Engineer: The target is an HTH domain-containing protein from Treponema, possibly just one domain of it: MGNKRLSLSNYRRALQIDELIAAEKYPNVAFLMQKFECSEATVLRAIETLRNDFGAEILYDRSRKGYYYAEPHFRLIASFTTEKQIIAAHLMTNLLKVVKDTPIYNQAIEVYKSL

The starting binder is an antibody Fv: VH: EVKLVESGGGLVKLGGSLKLSCAASGFTFSEYSMSWVRQTPEKRLELVAAINSDGDRTYYPDTVKGLFTISRDNAKNTLYLQMSRLKSEDTALYYCTRGLRGRPLVSRFDYWGQGTSVTVSS VL: DIVLTQSTSSLSASLGDRVTITCRASQDGYDQLSWYQQRPDGTVKLLIYYAKRLNSGVPSRFSGSGSGTDYSLTITNLEQEDIATYFCQQYDGPEGWTFGGGTKLEIK

Structure prediction before any mutation:
């Protein structure tokens, strides 16, 4: 296991996975590998990020062959479902609250400052 | 301080019936799925019943289906297991367990009671 | 359908040791694996979930590792209170579940 600090690209993938799961798309590993053009290990690290850093109760359903949330209304960031620039700043503020006291906080601050 | 306290175990004859109770406190009982897990004399753990938060969905393994009935009273914060036509194989320590909120009936069990012992004799 | 195998049914170690308990699944459960401690008096506690996540209140000398089908629970600086039987558990859907057979840990 490497450095406990994770890259911002890993958190970006976690946000996109949250969007798919919240929309009840039941994404599986193979689908996410194709969507992100990345390895299986990279997809699994993004799932781990959702579970460990954001506390998501994210489960795999073998019959549906995909991931789902145990609590149907869970969202990684409350305003993540919007695409407006004003909402982008709000999403980043909420992300900073969630990742406070984690290894990625300094990276998240840098992203916020670039908006 | 989540607490789960089982009662109602004891010695029962083959073919008999027994009703177990589990008193829950320290959390909002009506929000959680609940389960009964037993430990056999061989020390194996087996799920024997699960029930969702509203009580309208249940799960039983084939070994006890039609013989055991799980139920809950959310007003009394109490989980029940009605056992019928007991066999020697039903001798075990029976634990009340708390599951997750939401969709899954069975997942990890984050709190366990102390267990209540059931012995089925000939 | 999933079988969990804890190949070591009992092991002995000395206080202060590092011990590792293994659990092998017959199929990938997508890290939906938990570890439980059952003490001799019968009390059961959740130690680890999602294969590696330490449950609240569990000492940091406990850790989980592994993915796919091979998982381990590691205890460092073994203490007398760690005498227990350790079980893994995996589930793979709303109604799927399996427990391992358990590993009894004794202190020499």
């Amino acid at each position: 296991m490497g450095n406990k600090r994770l890259s911002l690209s890993n958190y970006r993938r976690a946000l996109q996975i949250d969007e798919l799961i919240a929309a009840e798309k039941y994404p599986n590993v193979a689908f996410l590998m194709q969507k992100f053009e990345c390895s299986e290990a990279t997809v699994l690290r993004a799932i781990e990020t959702l579970r460990n850093d954001f506390g998501a109760e994210i489960l795999y359903d073998r019959s549906r062959k995909g991931y789902y949330y145990a609590e149907p209304h869970f969202r990684l960031i409350a305003s993540f479902t919007t695409e407006k620039q004003i909402i982008a700043a709000h999403l980043m503020t909420n992300l900073l609250k969630v990742v406070k006291d984690t290894p990625i906080y300094n990276q998240a601050i840098e992203v916020y400052k670039s908006l | 301080e989540v607490k789960l306290v089982e009662s109602g175990g004891g010695l029962v004859k083959l073919g008999g019936s027994l009703k177990l109770s589990c008193a829950a406190s320290g959390f909002t009982f009506s929000e959680y799925s609940m389960s009964w897990v037993r430990q056999t004399p061989e020390k194996r753990l087996e799920l024997v019943a699960a029930i969702n938060s509203d009580g309208d969905r249940t799960y039983y393994p084939d070994t006890v289906k039609g013989l055991f009935t799980i139920s809950r009273d959310n007003a009394k914060n109490t989980l029940y297991l009605q056992m019928s036509r007991l066999k020697s194989e039903d001798t075990a320590l029976y634990y009340c367990t708390r599951g997750l909120r939401g969709r899954p009936l069975v997942s990890r069990f984050d709190y366990w009671g102390q267990g209540t012992s059931v012995t089925v004799s000939s | 359908d999933i079988v969990l195998t804890q190949s070591t049914s009992s092991l002995s170690a000395s206080l202060g040791d590092r011990v590792t308990i293994t659990c092998r699944a017959s199929q990938d459960g997508y890290d939906q694996l938990s570890w439980y401690q059952q003490r001799p008096d019968g009390t059961v506690k959740l130690l680890i979930y999602y294969a590696k996540r330490l449950n609240s209140g569990v000492p940091s000398r406990f850790s989980g590792s592994g993915s796919g089908t091979d998982y381990s629970l590691t205890i460092t600086n073994l203490e007398q209170e760690d005498i227990a039987t350790y079980f893994c558990q995996q589930y793979d859907g709303p109604e799927g579940w399996t427990f391992g057979g358990g590993t009894k840990l004794e202190i020499k």

Where do they meet?

Analyst: The site centres on the target's strand residues I58 to D61 and Y67 to Y69, with R62, A70 and E71 in adjoining loops. Target E24 and E57 add negative charge, and E48, R51 and N52 form a helical patch. Heavy CDR3 and all three light CDRs make the contacts. Numbering runs sequentially along each chain and follows no antibody scheme. Every structure and outcome here is computed, and none is measured.

Engineer: The first round combines light Q32D, D92Y and P94L. Is it true that this variant binds more poorly than the start?

Analyst: Yes, far more poorly in the prediction, so the start remains the incumbent, our best design so far. Light Q32 lies against target L59 and Y60 and hydrogen-bonds to the Y60 backbone. Light D92 forms a salt bridge and a backbone hydrogen bond with target R62, while light P94 has no steady contact. The variant cannot be placed reliably. Aspartate may be too short at light 32, or tyrosine too bulky at light 92.

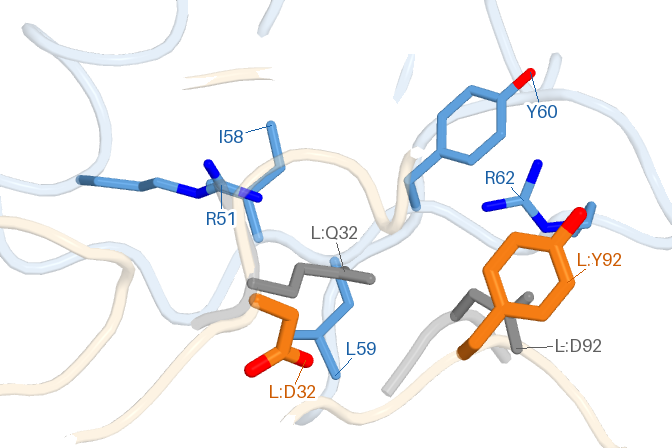
Light Q32D and D92Y overlaid on the earlier pose, with old side chains gray, new ones orange, and target R51, L59, Y60 and R62 blue. Only one of the repeated predictions is pictured each time, with dashes for its possible hydrogen bonds; a bond that most other predictions lack is treated as absent in the text.

Engineer: Do heavy R108N with light G29E and D31Q gain affinity?

Analyst: No, predicted affinity falls sharply. Heavy R108 pairs with target E57, a salt bridge that neutral asparagine cannot make. Light G29 only grazes target R62, as light D31 does target R51. The lost charge pair is a plausible cause, but the variant has no dependable pose to confirm it.

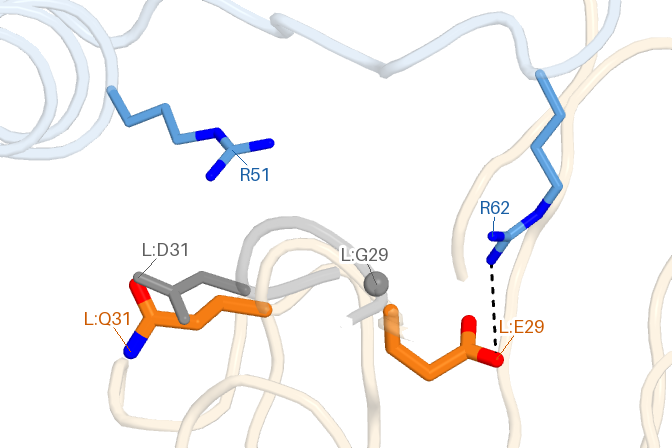
Light G29E and D31Q beside target R51 and R62.

Engineer: Do light Y50R and G93F leave binding intact?

Analyst: No, they are predicted to impair it severely. Light Y50 rests on target R51 and L59 and hydrogen-bonds to E57, while light G93 just brushes target Y60. The new contacts are uncertain. Arginine would replace an aromatic ring with a positive charge beside target R51, and phenylalanine may crowd target Y60.

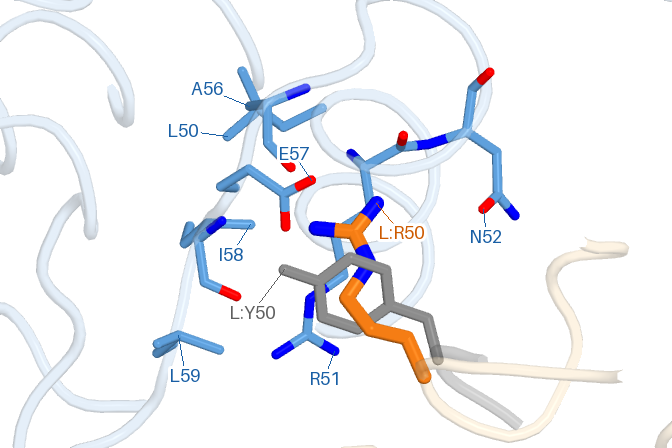
Light Y50R overlaid on the earlier pose, near target R51, E57 and L59.

Engineer: Say what light R53K and G93S do to the interaction.

Analyst: They tighten the modelled interaction, and this variant becomes the incumbent. Light R53 leans on target N52 and hydrogen-bonds to the R51 backbone. Lysine keeps both contacts and also bonds to the N52 backbone, perhaps because its compact charged tip fits among those carbonyls. Light S93 only skims target Y60 and R62, and light Q32 gains a hydrogen bond to target R51. Neither mutation can take the credit alone.

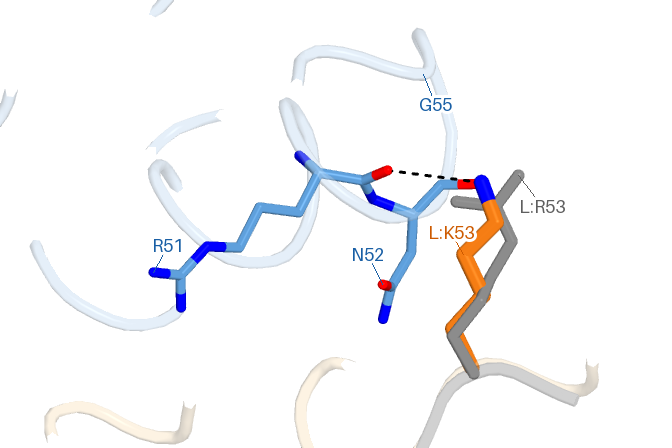
Light R53K beside target R51, N52 and G55.

Engineer: What is your verdict on heavy S33N with light G96S and W97L: a help, a hindrance or neither?

Analyst: A help to predicted binding, and all three are carried forward. None of these positions touches the target steadily before or after, so the contacts do not explain the gain.

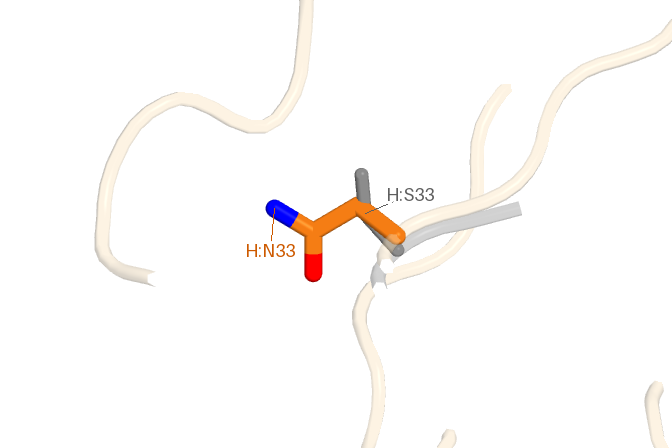
Heavy S33N, with no target residue near enough to draw.

Engineer: Is the variant with heavy R101Q and R103G and light Y91R a poorer binder than the incumbent?

Analyst: Yes, it is computed to be much poorer. Heavy R101 forms a salt bridge with target E71. Heavy R103 forms another with target E24, lies along Y68 and P72, and hydrogen-bonds to the backbone of Y69 and A70. Light Y91 covers target L59. No reliable pose emerges, but removing both positive charges from acidic partners while putting a charge beside a leucine could well account for the loss.

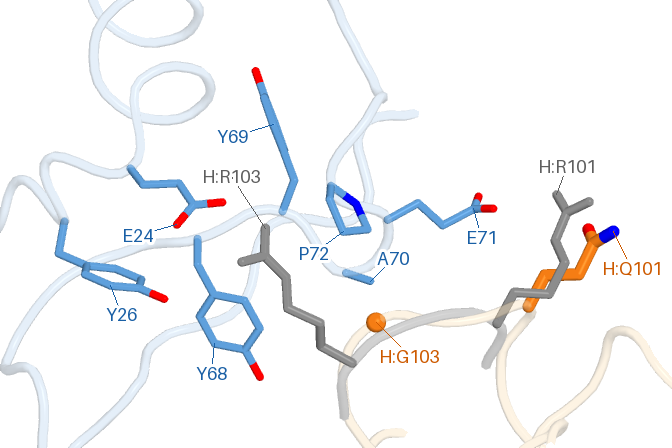
Heavy R103G and R101Q overlaid on the earlier pose, near target E24, Y68, A70, E71 and P72.

Engineer: Are light D31S and D92S a gain in affinity?

Analyst: Yes, predicted affinity improves, and both join the incumbent. Light 31 stays in marginal contact with target R51. Light S92 still sits against target R62, with a hydrogen bond replacing the salt bridge, so that charge pair appears dispensable. Framework residue light I2 now meets target R62, and light S93 settles against target D61 and Y68. A smaller polar side chain may let light CDR3 sit closer, though the two mutations are not tested apart.

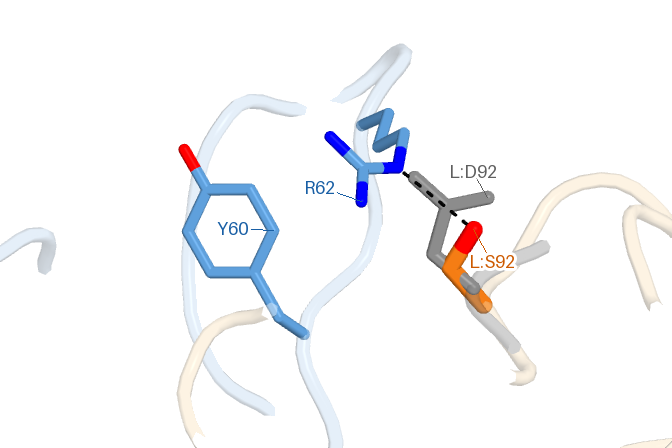
Light D92S beside target Y60 and R62.

Engineer: Does binding stay intact with light D28L and S92G?

Analyst: No, the prediction is a large loss, with no trustworthy pose. Light D28 has a backbone hydrogen bond to target R62, which leucine could in principle keep, although a nearby negative charge disappears. Glycine removes the light S92 side chain beside that same arginine and may make the loop too flexible.

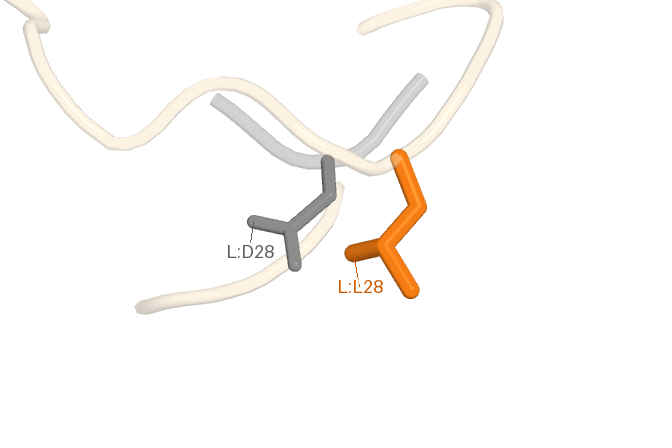
Light D28L overlaid on the earlier pose, with no target residue near enough to draw.

Engineer: What do light Q32L and K52R do to the interaction?

Analyst: They loosen it greatly in the model. Light L32 touches target L59 and Y60 but lacks glutamine's hydrogen bonds to target R51 and the Y60 backbone. Light R52 keeps the salt bridge that lysine makes with target E48. Elsewhere, light Y50 comes off target L59, and light P94 off target S63. The missing amide is the likelier cause, since leucine can neither donate nor accept a side-chain hydrogen bond.

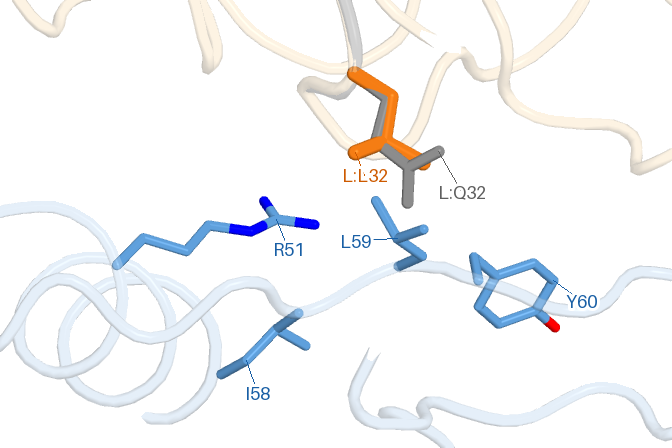
Light Q32L beside target R51, I58, L59 and Y60.

Engineer: Heavy R101Y with light Y50W: help, hindrance or neither?

Analyst: A major hindrance to predicted binding. Heavy Y101 still touches target E71, but the salt bridge is gone. Light W50 lies against target R51, A56 and E57, giving up tyrosine's contact with L59 and its hydrogen bonds to E57 and the I58 backbone. Light Q27 also loses its bond to target R62. Aromatic bulk seems a poor substitute for these polar links.

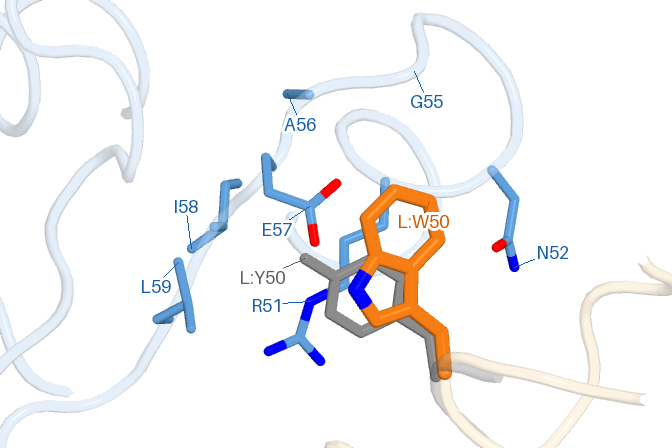
Light Y50W among target R51, A56, E57, I58 and L59.

Engineer: Does the variant with heavy R103M and light G29Q and S92T bind more poorly than the incumbent?

Analyst: Yes, it is expected to bind far more poorly, and its placement is unresolved. Methionine offers a long chain like heavy R103 but no charge for target E24. Light G29 and S92 both lie by target R62, where a glutamine or threonine's extra methyl may not fit. Any of the three could contribute.

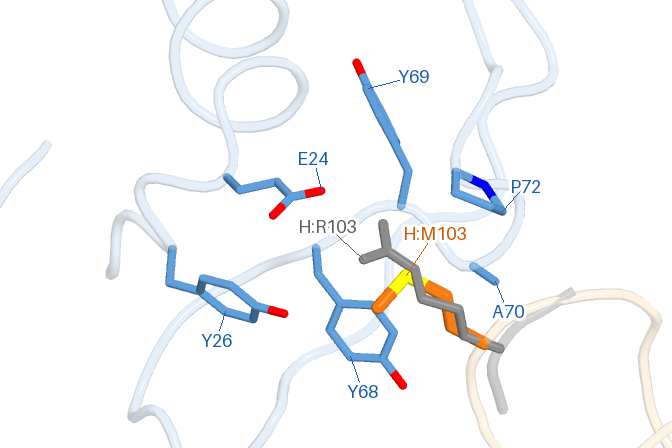
Heavy R103M near target E24, Y26, Y68, A70 and P72.

Engineer: Do heavy R103K and P104L with light Y50F raise affinity?

Analyst: No, computed affinity drops steeply. Heavy K103 stays on target Y68 and A70 but loses the E24 salt bridge, the Y69 backbone bond and the P72 contact, so charge alone seems insufficient. Heavy L104 touches target L59 and A70, as proline does. Light F50 keeps the ring contacts but, lacking a hydroxyl, makes no hydrogen bond to target E57 or I58. Heavy R101 also leaves target E71, and light P94 leaves target S63. Even conservative mutations can strip away polar contacts.

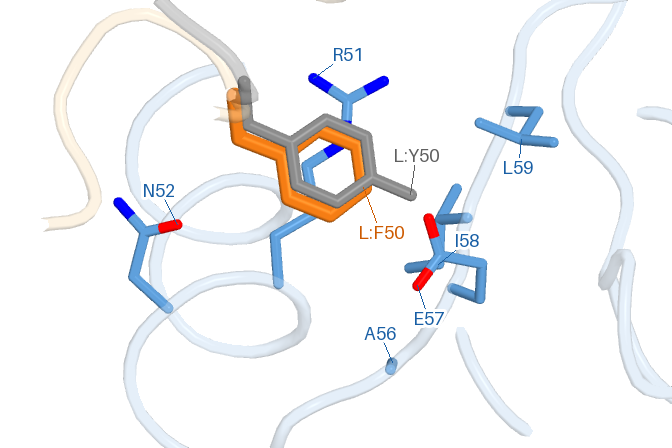
Light Y50F among target R51, E57, I58 and L59.

Engineer: Do heavy P104L and light Y30Q and S31A leave binding intact?

Analyst: No, modelled binding is badly impaired, and no clear pose remains. Light Y30 lies against target Y60 and R62 and has a backbone hydrogen bond with R51, which light S31 scarcely reaches. Losing the ring may matter. Heavy P104L keeps its contacts in the previous round, but it appears in both losses, so proline's stiffening of the loop may matter too.

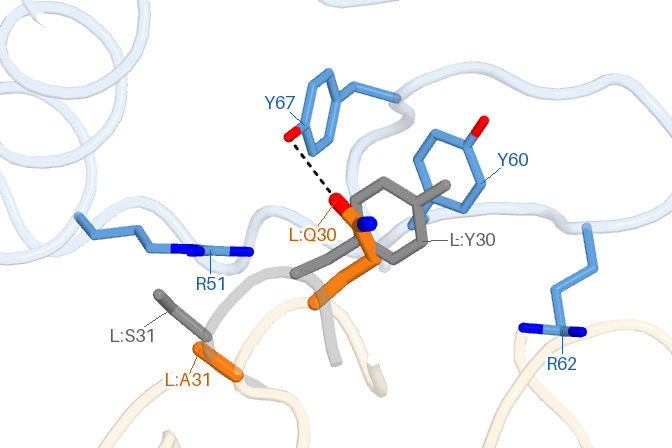
Light Y30Q and S31A near target R51, Y60, R62 and Y67.

Engineer: Say what heavy G102V and R103Y with light Y50N do to the interaction.

Analyst: They loosen the predicted interaction drastically. Heavy G102 only brushes target A70 and E71, though valine could strain the loop. Tyrosine cannot replace the salt bridge from heavy R103 to target E24, and asparagine is probably too small to span target R51, E57 and L59 as light Y50 does. Without a credible pose, these remain inferences.

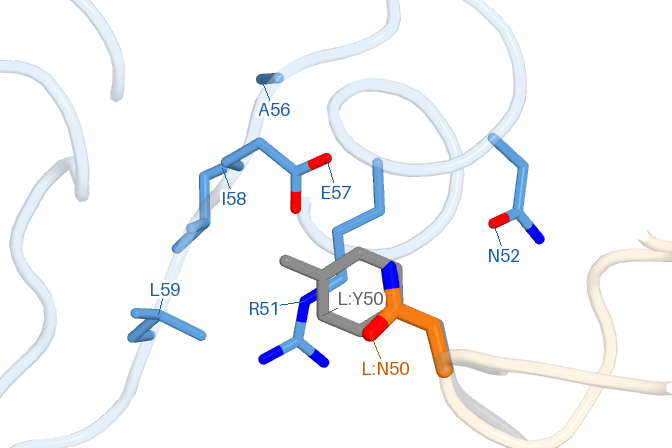
Light Y50N overlaid on the earlier pose, near target R51, E57, I58 and L59.

Engineer: And your verdict on light G29S and Y30R?

Analyst: A severe hindrance, by prediction, with the new contacts undetermined. Arginine takes the light Y30 ring away from target Y60 and R62 and may repel R62. Serine adds a side chain at light 29, where every replacement tried accompanies a large loss, though always alongside other mutations.

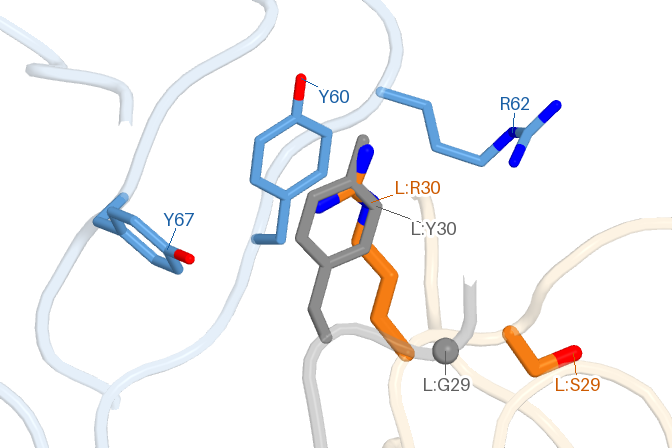
Light Y30R and G29S near target Y60, R62 and Y67.

Engineer: Which design comes out best overall?

Analyst: The incumbent from round seven, carrying heavy S33N and light D31S, R53K, D92S, G93S, G96S and W97L. It is predicted to bind far better than the start, with moderate confidence in its interface. Its sequence is: VH: EVKLVESGGGLVKLGGSLKLSCAASGFTFSEYNMSWVRQTPEKRLELVAAINSDGDRTYYPDTVKGLFTISRDNAKNTLYLQMSRLKSEDTALYYCTRGLRGRPLVSRFDYWGQGTSVTVSS VL: DIVLTQSTSSLSASLGDRVTITCRASQDGYSQLSWYQQRPDGTVKLLIYYAKKLNSGVPSRFSGSGSGTDYSLTITNLEQEDIATYFCQQYSSPESLTFGGGTKLEIK

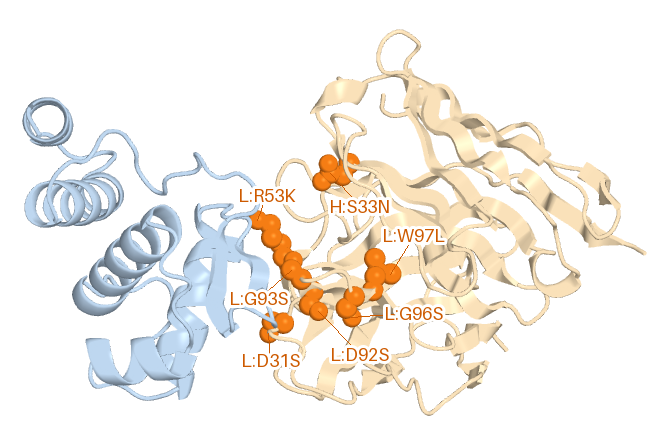
The final complex, with the target pale blue, the binder pale orange and side chains that differ from the start as orange spheres.

Engineer: So what does this target want from a binder?

Analyst: The predictions favor arginines at heavy 101, 103 and 108, facing target E71, E24 and E57 respectively, with heavy P104 and light Y91 covering target L59. They favor tyrosine at light 50 for both ring and hydroxyl, glutamine at light 32 for its hydrogen bonds, and tyrosine at light 30 against target Y60 and R62. Lysines at light 52 and 53 suit the helical patch, and small polar serines at light 92 and 93 suit the stretch from target Y60 to R62.

They disfavor replacing those arginines, trading hydrogen bonds for hydrophobic bulk, putting arginine in place of the contact tyrosines, or enlarging light 29, 92 or 93. Every round changes several residues, so each preference is an inference, but the predicted gains all come with the central contact residues kept and their surroundings adjusted.